Side-chain replacements in a minibinder against a Rosoideae mTERF family protein

The target is a putative transcription regulator of the mTERF family from Rosoideae, possibly a single domain of it. Its site is largely helical, with nonpolar residues (F10, L14, I17, W25, L43, F46) alongside acidic E26, E39 and D40 and basic R47 and R48.

Target sequence: MEFDPSSATFMKALYVISVTDTLKWEQKMKFYSKWGWTEDDVLLAFRRSPLFMSFSEKIISSKMDFYVNTMGCQPSDVVGCPDVLTYSLEKRIIPRCSVIRLLQLEGLIAKEDVSILTILQKSEKWFLERFVIKYQEQVPELLTSYKEKISLAKIGLGLDERGGVKQV

Starting binder, 65 residues: MSSSERRESRSVLLRLAFKFLRRAREAAEAARRNGRSRRGRAEREDAPFYVIVAAFFLLKAAAAQ

Folding the sequences together gives this model.
Amino acid sequence: MEFDPSSATFMKALYVISVTDTLKWEQKMKFYSKWGWTEDDVLLAFRRSPLFMSFSEKIISSKMDFYVNTMGCQPSDVVGCPDVLTYSLEKRIIPRCSVIRLLQLEGLIAKEDVSILTILQKSEKWFLERFVIKYQEQVPELLTSYKEKISLAKIGLGLDERGGVKQV
Amino acid sequence: MSSSERRESRSVLLRLAFKFLRRAREAAEAARRNGRSRRGRAEREDAPFYVIVAAFFLLKAAAAQ
């Protein structure tokens, strides 16, 4: 079995090592214990897709909190597909998850038919065709709301759009 | 970079290298246990990855002297 050191995964690992402060590496690895990842889980996630280690702890926390506490994912599910930590929360994660939850609330897709982490790893064209265009007759504003990115999250996930001031 | 920072960096790099080497040994053992199976075939690429990453950390540690 031949190893290819020019592989995209290996080049990404070298990039992460070259841009990450050496003195912060051990803290970055221990950071994941707050979601129950062992050191070996971190090493496995790094082997699968290294780029997540180049992101700040604040950015990673925001995405993990969303996956675990808003979407109900298991933290261990992310170890096997860490690329989901590299996607934009505002431009990819929230919009796609909002569509899925809205379709589930409308009874158009079953909860057990959907793996959020798998869906997030698909192309934009695939997602649009399978979940947005497919259901736009049943949910007429779906495509427009998805393209706007923010308003759909309030309906599907119960998230506040902008943290508006509440009037009493 | 101060000599104290170089010594601290060298220590971190050596610890990282040994973490990846330990993981490489474990991945090699897992690949042998699973043999020609789909899991074993995938696992054979894991140990070389961890070895080369460990080697890179060792080279950085040598440069930090």

All structures and binding effects here come from computation rather than measurement. Each candidate is built on and compared with the baseline, the best design so far. Replacements are always in the binder, and target residues are marked as such.

Candidate 1. K19R and R23K exchange basic residues in helix 1, where K19 pairs with target E39 and R23 lies against target L43. Predicted affinity after these replacements stands below the baseline's. R19 adds a salt bridge to target E26 and K23 still meets target L43, but binder Y50 and V53 lose nonpolar contacts, which may outweigh the gain.

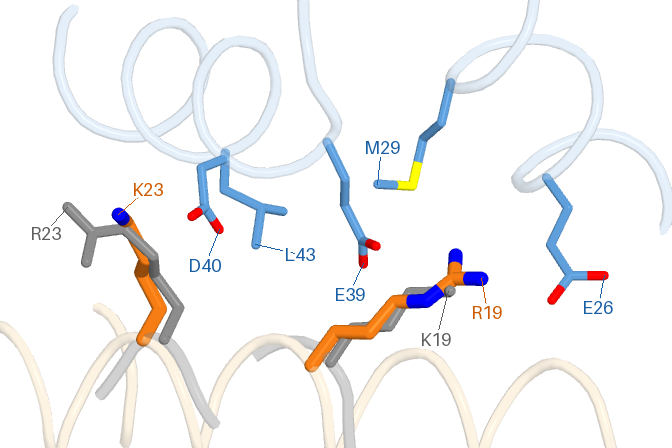
K19R and R23K near target E26, E39 and L43, with old side chains gray, new ones orange and target residues blue. In every panel, a dashed line is a polar contact in that particular model; only those that persist from model to model count as bonds in the text.

Candidate 2. Y50W and F56Q alter helix 2. Y50 rests against target L43 and R47 and hydrogen-bonds to the L43 backbone, while F56 covers target L14 and I17. Under this pair, computed affinity moves downward. W50 reaches target F46 but lacks the hydrogen bond. Q56 keeps the same neighbors, though its polar amide probably suits them poorly.

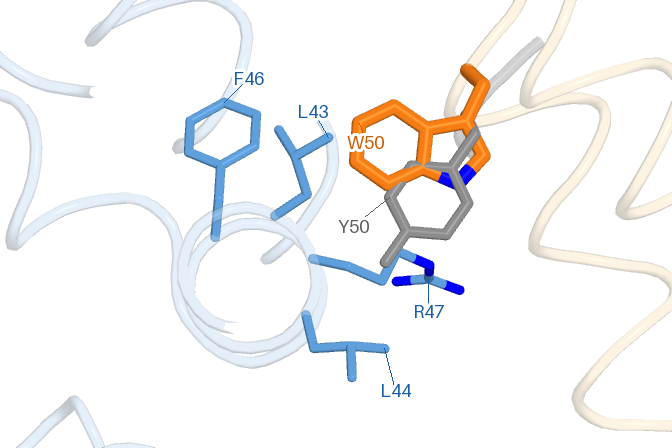
Y50W beside target L43, F46 and R47.

Candidate 3. R15K and E26K replace an arginine paired with target E26 and a glutamate close to the like-charged target D40. We would expect this variant to bind more weakly than the baseline. K26 pairs with target D40, but binder R22 loses that partner and the shorter K15 makes no lasting contact. The new bridge apparently fails to offset the losses.

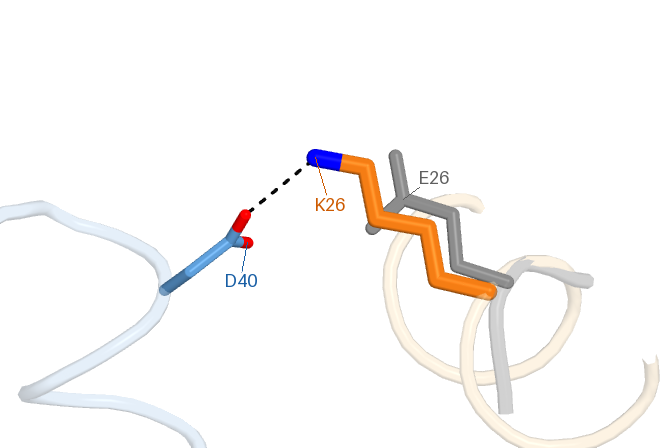
E26K beside target D40.

Candidate 4. Y50H and F56H place histidines at the rings that meet target L43 and R47, and target L14 and I17, respectively. Predicted affinity stands far below the baseline's. No reliable bound arrangement emerges; smaller, more polar rings may cover these nonpolar patches inadequately.

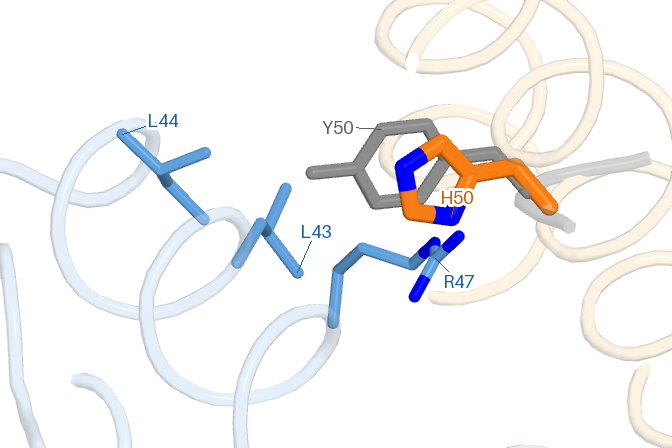
Y50H with target L43, L44 and R47.

Candidate 5. R15H and F49G change the partner of target E26 and a helix 2 ring nestled among target T9, A13, F46 and R47. Modelled affinity drops sharply, and the binder cannot be placed with confidence. Glycine presumably leaves a cavity and loosens the helix, while mostly neutral histidine is a poor salt-bridge partner.

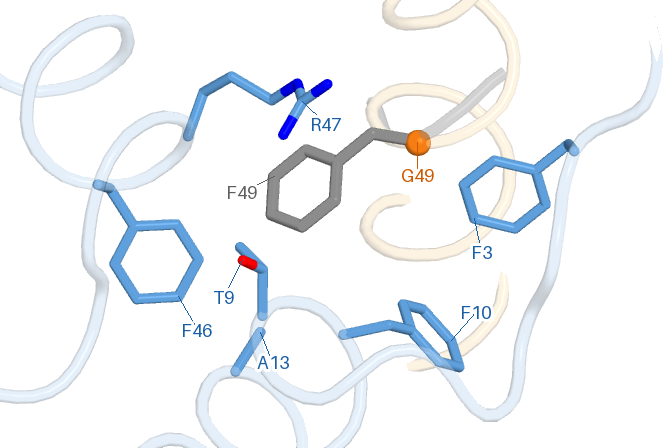
F49G laid onto the earlier design's pose, among target T9, A13, F46 and R47.

Candidate 6. R15G and I52F replace the arginine at target E26 and an isoleucine touching target F3 and F10. Binding is expected to be weaker than the baseline's. G15 has no steady partner, and F52 trades target F3 for L14. The lost salt bridge is a plausible cause, though the larger ring may contribute.

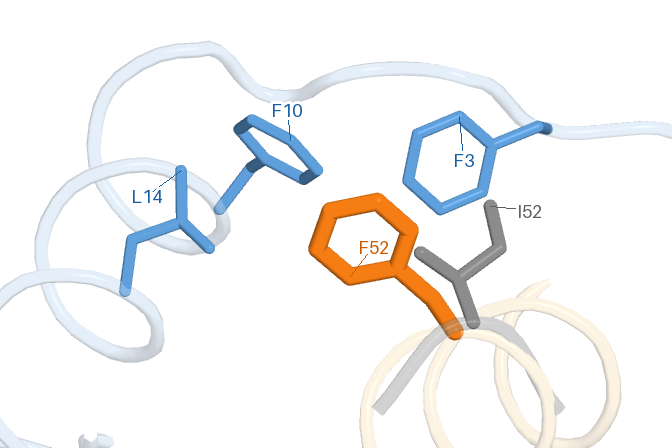
I52F near target F3, F10 and L14.

Candidate 7. S9I and E26R act on helix 1, where S9 only grazes target T22 and L23, and binder E26 sits near target D40. Predicted affinity stands above the baseline's. I9 settles against target T22 and L23, and R26 pairs with target D40, although binder R22 loses its salt bridges. Added nonpolar contact may explain the gain, but neither replacement is isolated. Both enter the baseline.

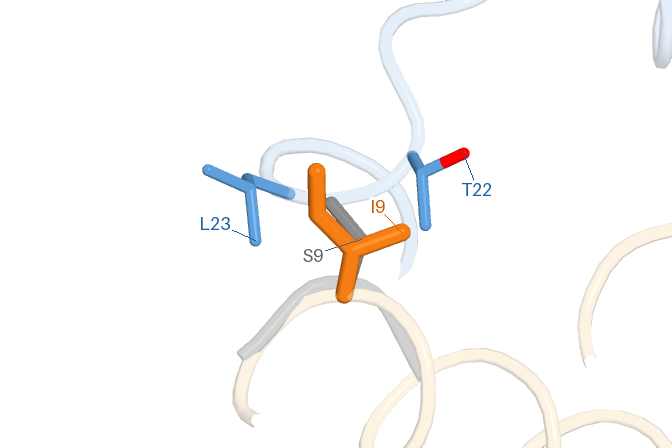
S9I beside target T22 and L23.

Candidate 8. E45Y and V53F enlarge helix 2 residues. E45 skims target E2, F3 and R47, and V53 touches target F46. Computed affinity moves steeply downward. Y45 remains peripheral, while F53 reaches target F10, A13, L14 and I17. Binder F49, F56 and K60 each lose contact area, suggesting that the ring crowds its neighbors.

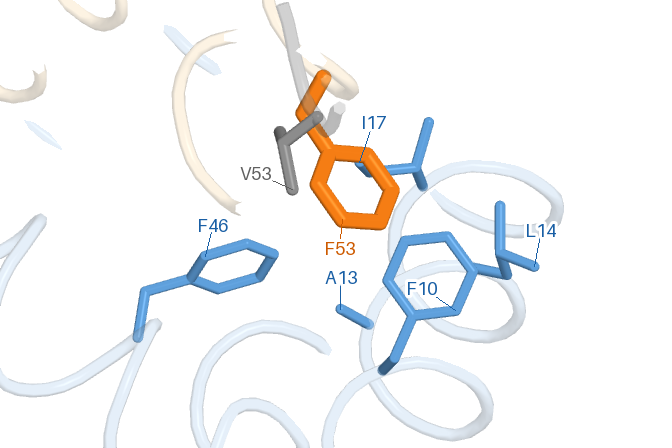
V53F among target F10, A13, L14, I17 and F46.

Candidate 9. L14R and F20S replace a helix 1 leucine with no lasting target contact and the ring lying against target L43 and F46. We would expect much weaker binding than the baseline's. The complex has no dependable model. Serine probably leaves the nonpolar patch uncovered, and R14 could disturb the binder's own fold.

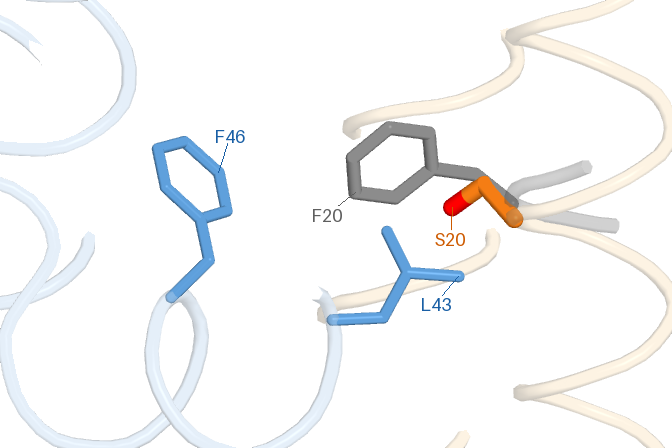
F20S beside target L43 and F46.

Candidate 10. D46P and F57M change helix 2, where D46 pairs with target R47 and F57 meets target I17 and W25. Predicted affinity stands far below the baseline's. P46 touches target R47 without a salt bridge, M57 keeps the same partners, and binder V53 leaves target F46. Lost charge, proline's backbone constraint and the missing ring are all possible causes.

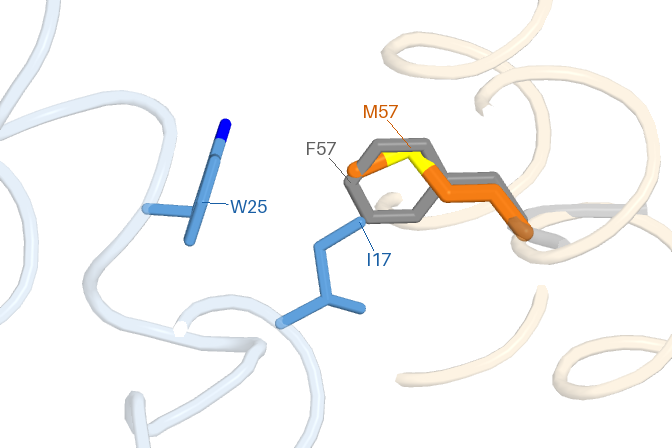
F57M beside target I17 and W25.

Candidate 11. L16V and F20I put β-branched residues where L16 touches target W25 and F20 touches target L43 and F46. Modelled affinity falls a long way. V16 retains target W25, but I20 misses target F46, and binder E8, I9 and V12 lose contacts at target T22 or L23. The smaller side chains seem to reseat helix 1.

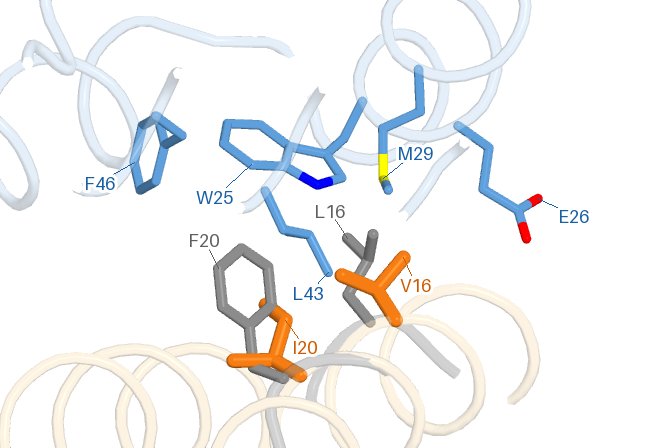
L16V and F20I near target W25, E26, L43 and F46.

Candidate 12. L13F and F20L move a ring along helix 1, from beside target L43 and F46 to the position touching target T22. Expected binding is far weaker than the baseline's, with no trustworthy placement of the binder. Leucine may be too small at position 20, or phenylalanine too bulky at 13.

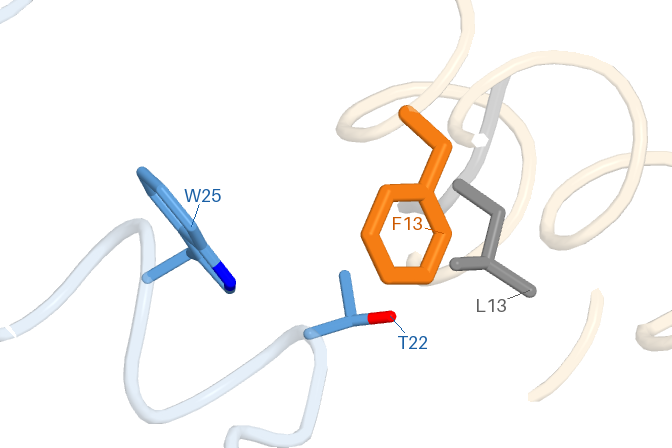
L13F near target T22 and W25.

Candidate 13. I52V and F57R alter the residues facing target F3 and F10, and target I17 and W25, respectively. Predicted affinity stands far below the baseline's, and the bound geometry is uncertain. Burying arginine's charge against nonpolar residues is likely costly, and valine offers less surface than isoleucine.

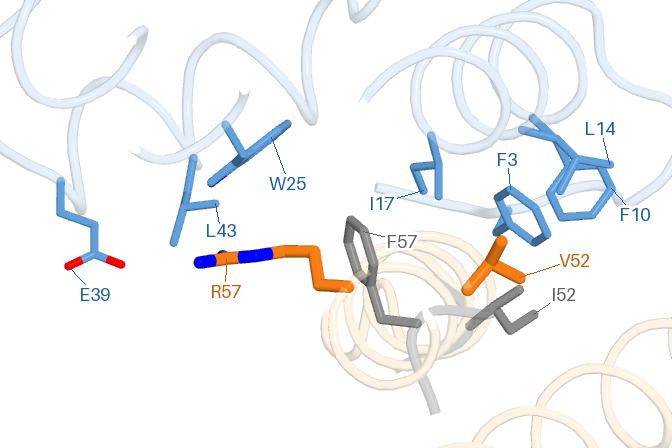
F57R and I52V near target F3, F10, I17 and W25.

Candidate 14. I9N and R15L replace the isoleucine against target T22 and L23 and the arginine paired with target E26. Computed affinity declines sharply. Both new residues only brush those partners. Binder K19 picks up target E26, but apparently cannot compensate.

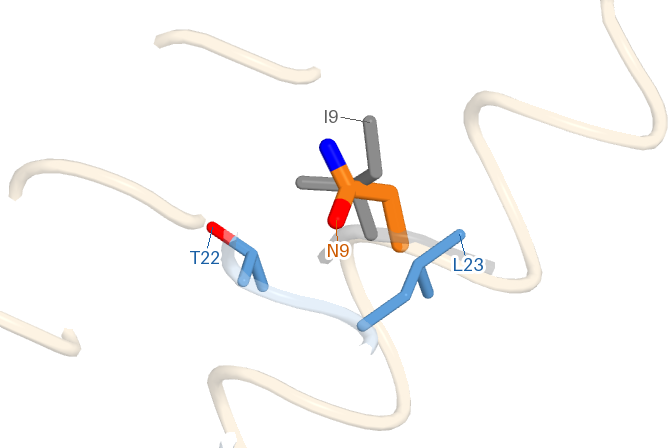
I9N beside target T22 and L23.

Candidate 15. I9Q and Y50F change the same isoleucine and remove the hydroxyl from the ring that hydrogen-bonds to target L43. We would expect binding on par with the baseline's, and neither is carried forward. Q9 still reaches target L23, and F50 keeps target L43 and R47 without the hydrogen bond. The ring thus seems more important than its hydroxyl.

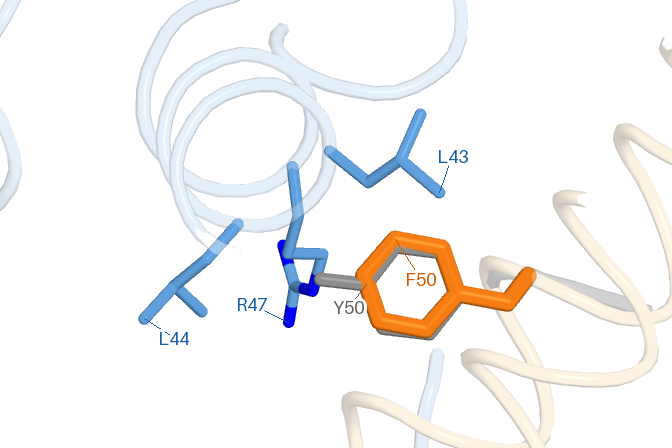
Y50F with target L43, L44 and R47.

Candidate 16. L13S and I52L replace residues touching target T22, and target F3 and F10, respectively. Predicted affinity stands level with the baseline's, which is retained. L52 keeps its partners, while binder S13 and I9 largely let go of target T22. New contacts, including a hydrogen bond from binder K60 to target T22, may balance that loss.

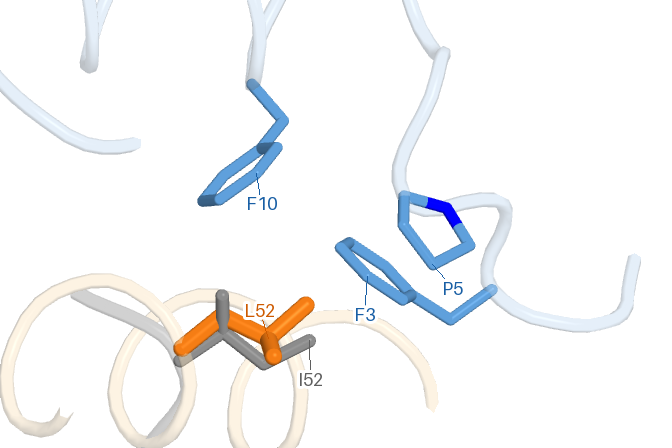
I52L near target F3, P5 and F10.

Candidate 17. R26E and I52L reverse the charge paired with target D40 and change the isoleucine at target F3 and F10. Computed affinity moves upward, and both are kept. Binder E26 again lies near a like charge, but binder R22 regains its bridges to target E39 and D40. L52 touches only target F10, which binder F49 now also reaches. Either the restored bridges or this repacking could be responsible.

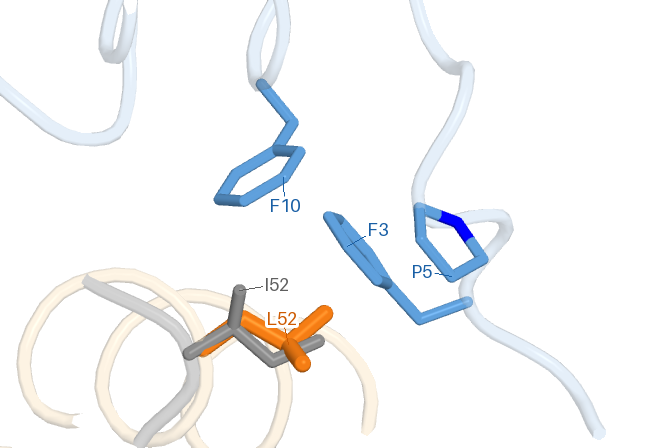
I52L with target F3, P5 and F10.

Candidate 17 is the best design overall. It differs from the start by S9I and I52L, has a confidently modelled interface, and is predicted to bind much more strongly.

Final sequence: MSSSERREIRSVLLRLAFKFLRRAREAAEAARRNGRSRRGRAEREDAPFYVLVAAFFLLKAAAAQ

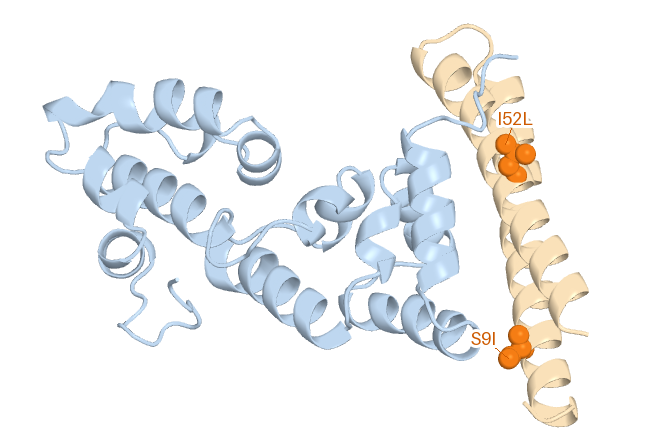
The final complex, with the target pale blue, the binder pale orange and side chains that differ from the start as orange spheres.

Because replacements came in pairs, the preferences of single positions remain inferences. The predictions favor an aromatic core on the binder: F20 against target L43 and F46, F49 among target T9, F10, A13 and F46, F56 over target L14 and I17, and F57 beside target I17 and W25. Position 50 appears to accept tyrosine or phenylalanine. Aliphatic residues fill in, with I9 at target T22 and L23, L16 at target W25, and L52 and a compact V53 at target F10.

Around this core, the predictions favor binder R15 opposite target E26, K19 and R22 opposite target E39 and D40, and D46 opposite target R47 and R48. They argue against smaller or polar replacements for the core rings, extra bulk at position 53, and loss of R15. A new salt bridge also deserves caution when, as at binder position 26, it appears to displace existing ones.